Target: the DinB-like domain-containing protein from Paenibacillus, MKNEQLFHQLELVRERTIQLLDLVTEDTADLMPSGYNNTLRWHLGHIATIQENMCLKLAGEPFGLPETFPVLFANGTKPADWQTEPPSLETLKSILTEQPLRIKQKLYNRTEDLLAAPFKGIDTVGGMMGFSLYHEGVHTGFMMSLRKTIASL
Starting design, a 93-residue minibinder: MSVEEVAREILEAFRRRGRPLNLTDEQIRELVEIARTLLAFRASGAATSLEGYRRFERAKDRRIEAFAERHGVNEEDLREVVFAILFYFDYWQ

The structures described here, and every judgement about binding, are computed predictions; none has been measured in the laboratory.

Round 1: position 54

The first substitution is R to N at position 54, in the binder's helix 3. Predicted binding is much weaker, and the starting design remains the running best. In that design, R54 forms a salt bridge with E67, a loop residue of the target. With N54 in its place, the model no longer settles on a dependable placement for this side chain. The likely reason is charge: asparagine is polar but neutral, so it cannot replace arginine's ionic pairing with the acidic E67.

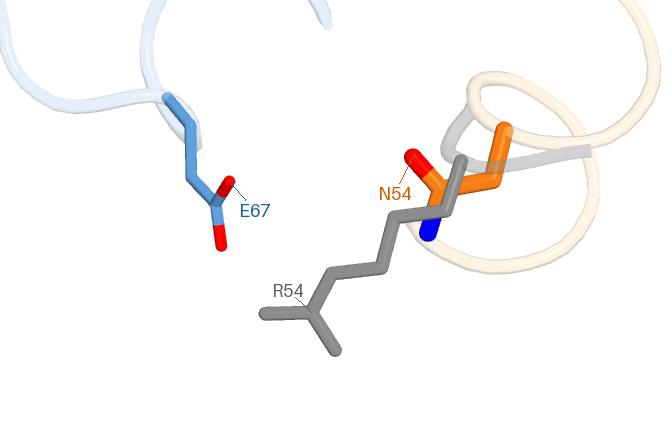
R to N at position 54, with the old side chain in gray, the new one in orange and the target's E67 in blue. Each close-up shows one of several predicted models, with close polar atoms joined by dashes; a bond that most other predictions lack is treated as absent in the text.

Round 2: position 14, arginine

The next substitution is F to R at position 14, in helix 1. Predicted binding is about the same, so the running best does not change. F14 packs against A116 and A117, two small residues in a target loop. R14 gives up that packing, and its side chain instead hydrogen-bonds to the backbone of A116. A plausible reading is that the new polar contact roughly offsets the lost hydrophobic one, at least in this version of the binder.

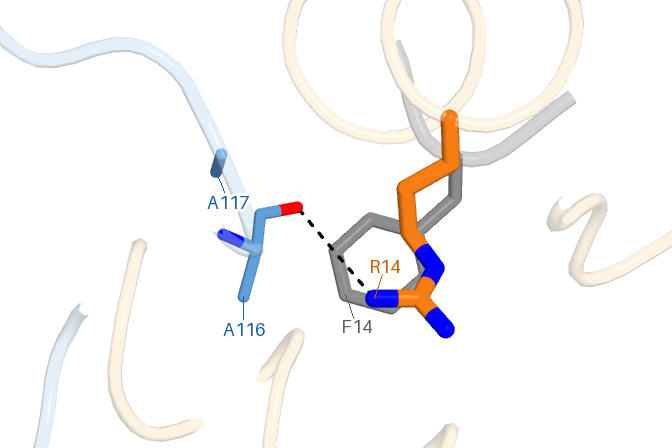
F to R at position 14, drawn with A116 and A117 of the target.

Round 3: position 14, methionine

The same helix 1 position now receives a different side chain: F to M at position 14. Once more, predicted binding shows no real change, and the starting design stays in place. Methionine is hydrophobic like phenylalanine but has no aromatic ring, and M14 makes only slight contact with the target's A116, where F14 packs on both A116 and A117. Since this contact shrinks at no visible cost, the packing of F14 on the two alanines probably contributes little to the prediction here.

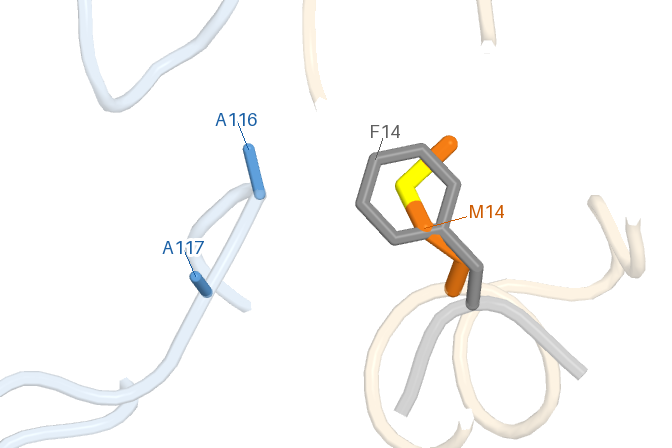
F to M at position 14, drawn with A116 and A117 of the target.

Round 4: position 90, glutamate

Attention moves to the end of helix 4, with D to E at position 90. Predicted binding holds level, and the substitution is not carried forward. D90 packs on the target's N75, a loop residue, and its side chain hydrogen-bonds to it. In E90 the hydrogen bond to N75 comes from the binder's own backbone instead, while E80, elsewhere on helix 4, now packs on A116. Glutamate keeps the negative charge and adds length, so the chemistry facing N75 changes only modestly, which may be why the outcome does too.

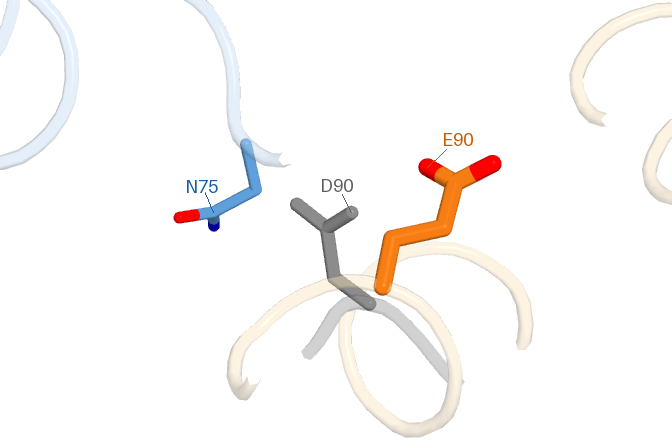
D to E at position 90, drawn with N75 of the target.

Round 5: position 13, valine

Back on helix 1, the substitution is A to V at position 13. Predicted binding is weaker, and the running best is still the starting design. A13 packs on P118 in the target loop, and V13 does the same, so the direct contact survives. The visible loss is elsewhere: F83, on helix 4, no longer packs on the target's N53. Valine is bulkier than alanine, and one inference is that the added volume slightly disturbs how the binder sits.

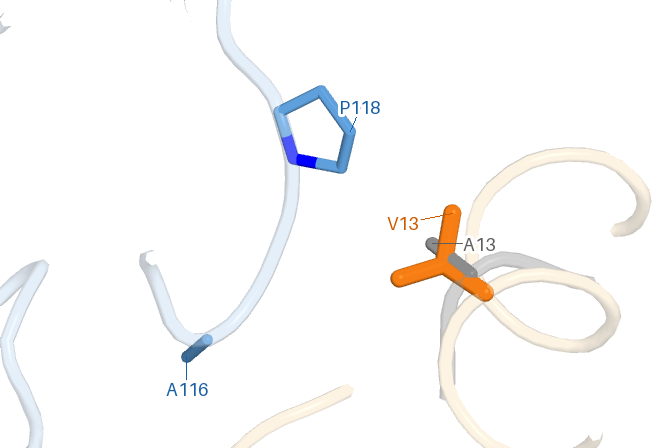
A to V at position 13, drawn with A116 and P118 of the target.

Round 6: position 10

Helix 1 changes again, this time with I to A at position 10. Predicted binding is stronger, and the design carrying A10 becomes the running best. I10 packs on A117 of the target, whereas the much smaller A10 only grazes A116 and A117. Around it, several contacts rearrange. R16 now packs on L114, E80 on G60 and A84 on A116, while A13 loses its packing on P118 and R17 its side-chain hydrogen bond to the backbone of L115. Perhaps the smaller side chain lets the two surfaces settle together differently, with the gains outweighing the losses.

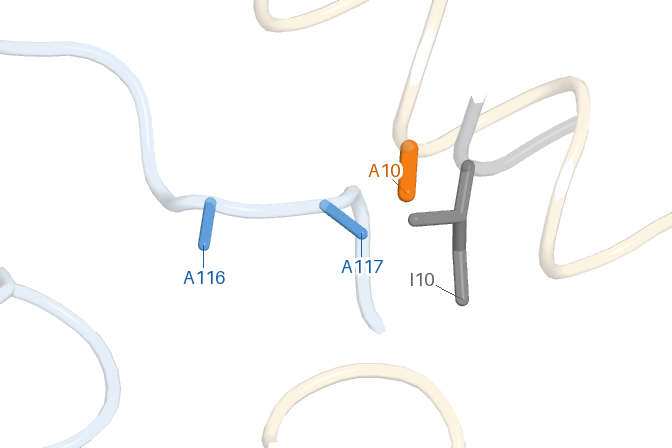
I to A at position 10, drawn with A116 and A117 of the target.

Round 7: position 13, tyrosine

With A10 in place, the next substitution is A to Y at position 13. Predicted binding is weaker, so the running best keeps its alanine. In that design A13 lightly touches the target loop from L114 to P118. Y13 makes far more direct contact, packing on L114, A117, P118 and D123, and E9 gains packing on P118. Against that, A84 no longer packs on A116. Extra contact at the site evidently does not guarantee a stronger prediction; as with valine, the added bulk may be what this position tolerates poorly.

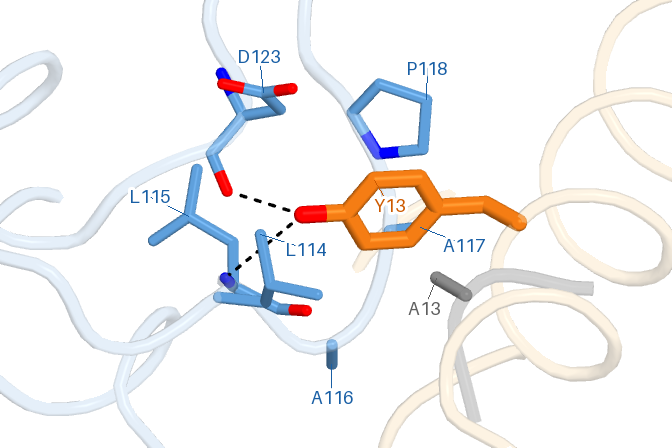
A to Y at position 13, drawn with L114, L115, A116, A117, P118 and D123 of the target.

Round 8: position 9

One residue before A10, still on helix 1, comes E to V at position 9. Predicted binding is weaker, and the substitution is dropped. E9 only skims the target's P118, while V9 packs on it properly, as a hydrophobic side chain might be expected to do beside proline. The contacts therefore point the opposite way from the outcome and do not explain it. What the substitution certainly removes is a negative charge, but no contact in the model shows what that charge was doing.

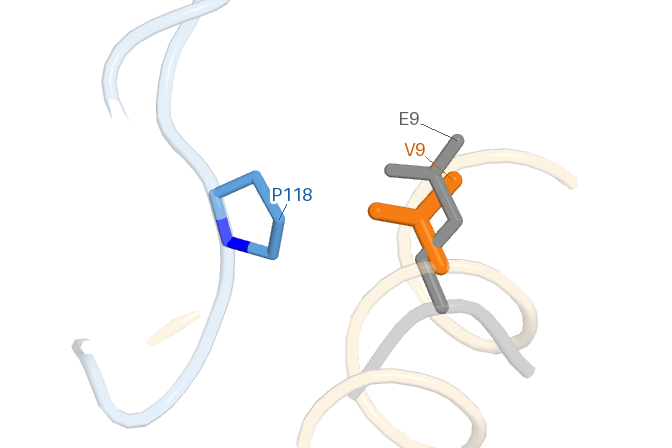
E to V at position 9, drawn with P118 of the target.

Round 9: position 90, threonine

Position 90, at the end of helix 4, is revisited with D to T. Predicted binding is stronger, and T90 joins A10 in the running best. D90 hydrogen-bonds to and packs on the target's N75; T90 merely brushes it. On helix 1, meanwhile, E9 gains packing on P118 and A10 on A117. Threonine is smaller than glutamate and, unlike aspartate or glutamate, uncharged. Since E90 kept the charge and brought no gain earlier, losing the charge may be what helps, though the contacts alone do not establish this.

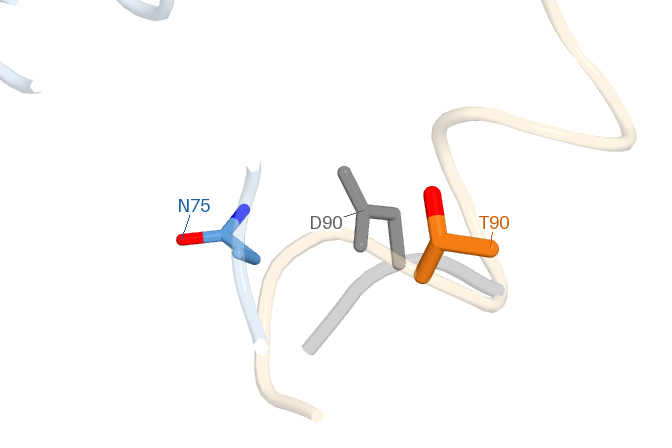
D to T at position 90, drawn with N75 of the target.

Round 10: position 14 again

F to R at position 14 returns, now in a binder that carries A10 and T90. This time predicted binding is much weaker, and F14 stays. F14 packs on the target's A116, which R14 scarcely touches, without the backbone hydrogen bond it made in the starting design. R16 also loses its packing on L114, E80 on G60 and A84 on A116; the one gain is S49 packing on Q83. A likely reason is that a charged side chain with no polar partner suits this small, nonpolar patch badly. The same substitution can thus fare differently once its surroundings change.

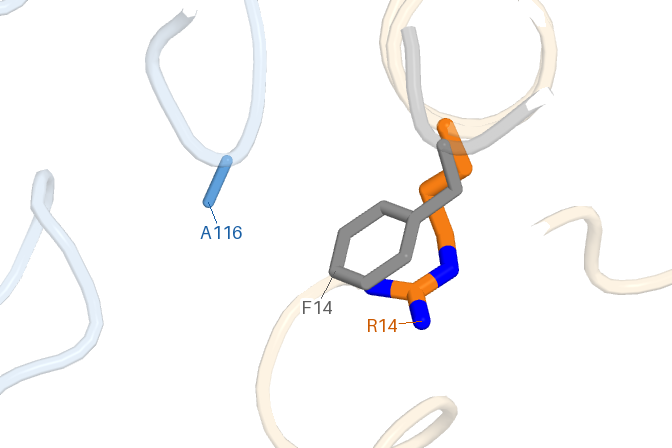
F to R at position 14 in the updated binder, drawn with A116 of the target.

Round 11: position 48

The loop before helix 3 is next, with T to R at position 48. Predicted binding is about the same, and T48 is retained. T48 only lightly touches V71 and Q83 of the target. R48 does much more: its side chain hydrogen-bonds to the backbone of G76 and forms a salt bridge with D81. It also lies close to K78, another positively charged target residue. Repulsion between those like charges may cancel much of what the new contacts offer.

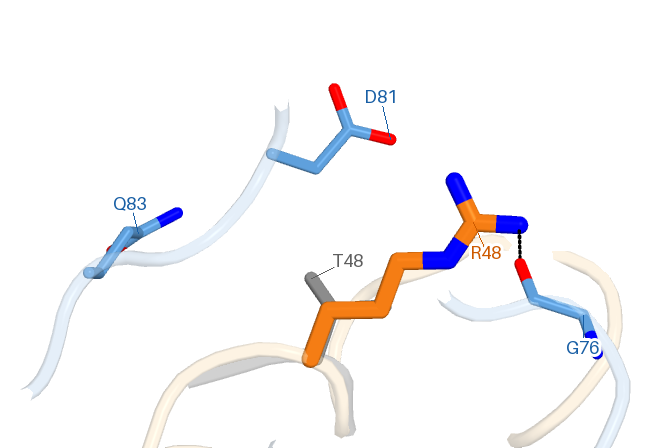
T to R at position 48, drawn with G76, D81 and Q83 of the target.

Round 12: position 84, phenylalanine

On helix 4, the substitution is A to F at position 84. Predicted binding is much weaker, and the running best stands. A84 packs on A116 and A117 of the target. F84 reaches A117, P118 and F119 instead, and A13 gains packing on A117, but three helix 1 contacts vanish: E9 with P118, A10 with A117 and R16 with L114. The probable cause is size, with the large ring taking up room that lets helix 1 sit close to the target loop.

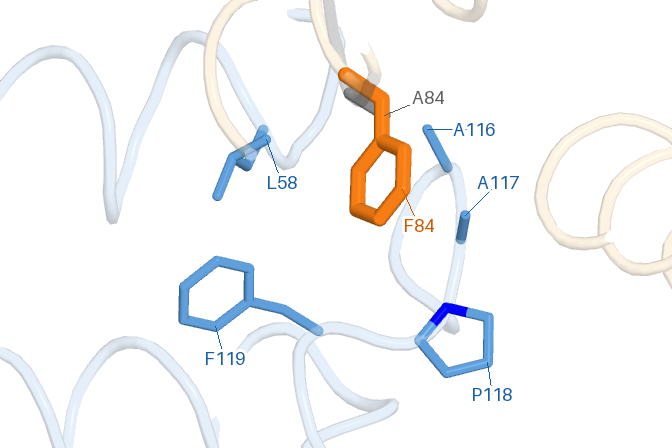
A to F at position 84, drawn with L58, A116, A117, P118 and F119 of the target.

Round 13: position 84, arginine

The same helix 4 position is then changed from A to R. Again predicted binding is much weaker, and A84 is kept. R84 packs on A117 and F119, and its side chain hydrogen-bonds to the backbone of A117 and P118, so it is well supplied with contacts of its own. Yet A10 loses A117, R16 loses L114 and E80 loses G60. Phenylalanine and arginine differ in charge and polarity but share bulk, which makes size the simplest common explanation.

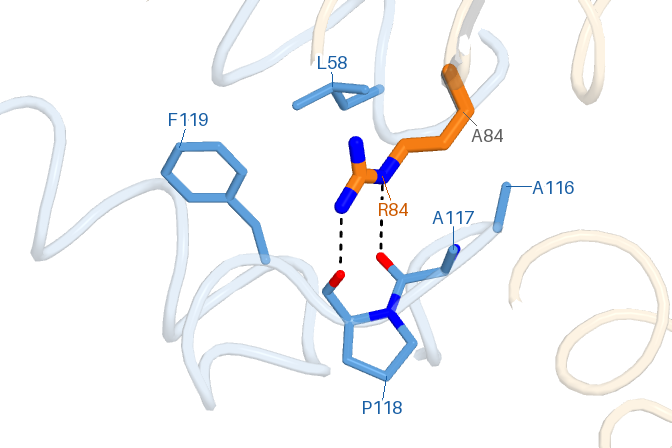
A to R at position 84, drawn with L58, A116, A117, P118 and F119 of the target.

Round 14: position 91, methionine

Near the end of the chain, in the loop after helix 4, the substitution is Y to M at position 91. Predicted binding is weaker, and Y91 remains. Y91 packs on I50, M54, F119, F131 and H135 of the target, and its backbone hydrogen-bonds to N75. M91 keeps the backbone bond and most of the packing, but loses F131. Methionine is hydrophobic yet lacks a ring, so the missing aromatic surface is a reasonable suspect.

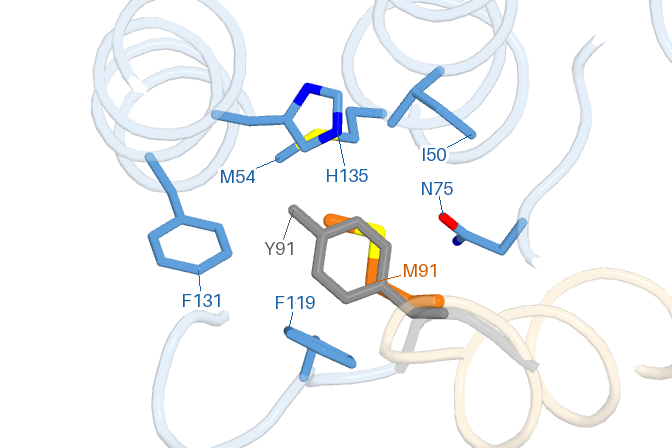
Y to M at position 91, drawn with I50, M54, N75, F119, F131 and H135 of the target.

Round 15: position 83

Helix 4 is the site once more, with F to L at position 83. Predicted binding is weaker, so the running best is unaltered. F83 packs on N53, K57 and L58, all on a target helix; L83 retains K57 and L58 but gives up N53. Farther off, R16, E80 and A84 lose their packing on L114, G60 and A116, and the binder's K60 comes close to the like-charged K57. Leucine is hydrophobic but smaller and not aromatic, and probably fills this site less completely.

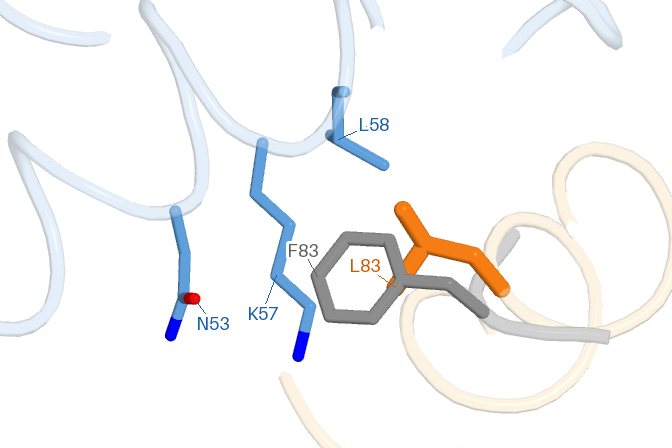
F to L at position 83, drawn with N53, K57 and L58 of the target.

Round 16: position 91, phenylalanine

The loop position after helix 4 is tried again, with Y to F at position 91. Predicted binding is about the same, and Y91 stays in the running best. F91 packs on M54, F119, F131 and H135, losing only I50, and its backbone still hydrogen-bonds to N75. Phenylalanine is tyrosine without the hydroxyl, so the ring seems to matter more here than that polar group.

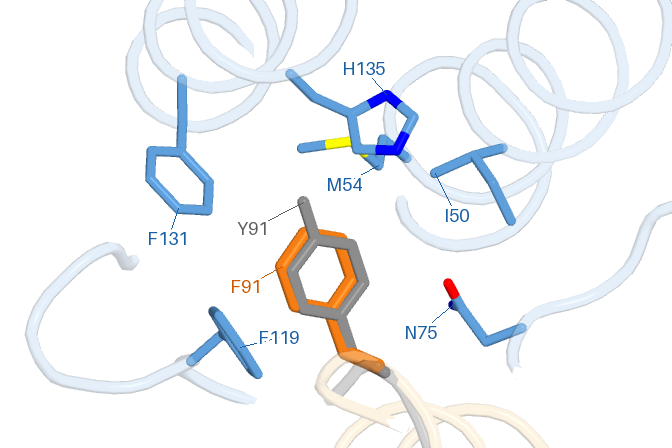
Y to F at position 91, drawn with I50, M54, N75, F119, F131 and H135 of the target.

The design that stands at the end differs from the start by two substitutions, I to A at position 10 and D to T at position 90, and its predicted binding is far stronger than the starting design's.

Final design: MSVEEVAREALEAFRRRGRPLNLTDEQIRELVEIARTLLAFRASGAATSLEGYRRFERAKDRRIEAFAERHGVNEEDLREVVFAILFYFTYWQ

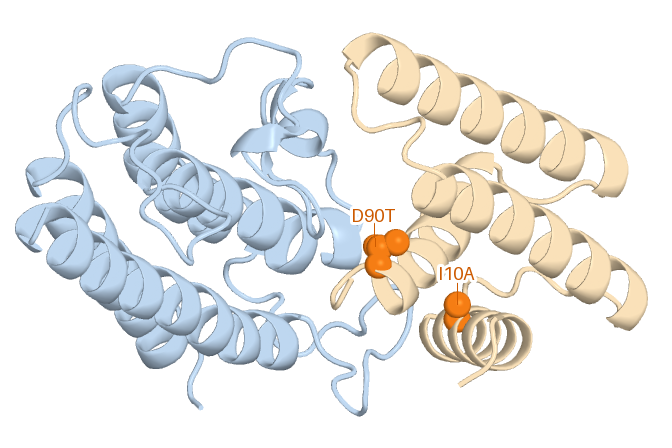
The whole final complex, with the target in pale blue, the binder in pale orange and the side chains that differ from the start as orange spheres.

What this target wants from a binder

The predictions favor small side chains where helices 1 and 4 meet the target loop from L114 to F119. Alanine does better than isoleucine at position 10, than valine or tyrosine at 13, and than phenylalanine or arginine at 84. Bulk is best avoided there, even when it adds contacts.

Larger hydrophobic side chains suit the neighboring surface. Phenylalanine at 83 is favored over leucine against N53, K57 and L58. At 91 an aromatic ring is favored among I50, M54, F119, F131 and H135, with tyrosine and phenylalanine about equal. F87 and W92 also pack in this region, but no substitution tests them.

Charge needs a partner. Arginine at 54 is worth keeping opposite E67, whereas an added arginine at 48, close to K78, brings no gain. Beside N75, threonine at 90 is favored over aspartate, and glutamate offers no advantage over aspartate. Glutamate at 9 is preferred to valine for reasons the contacts leave open.

Position 14 calls for caution: methionine and arginine were both tolerated in the starting design, but arginine is strongly disfavored once A10 and T90 are present. A substitution's predicted effect belongs to the design in which it is tried, and is worth checking again when that design changes.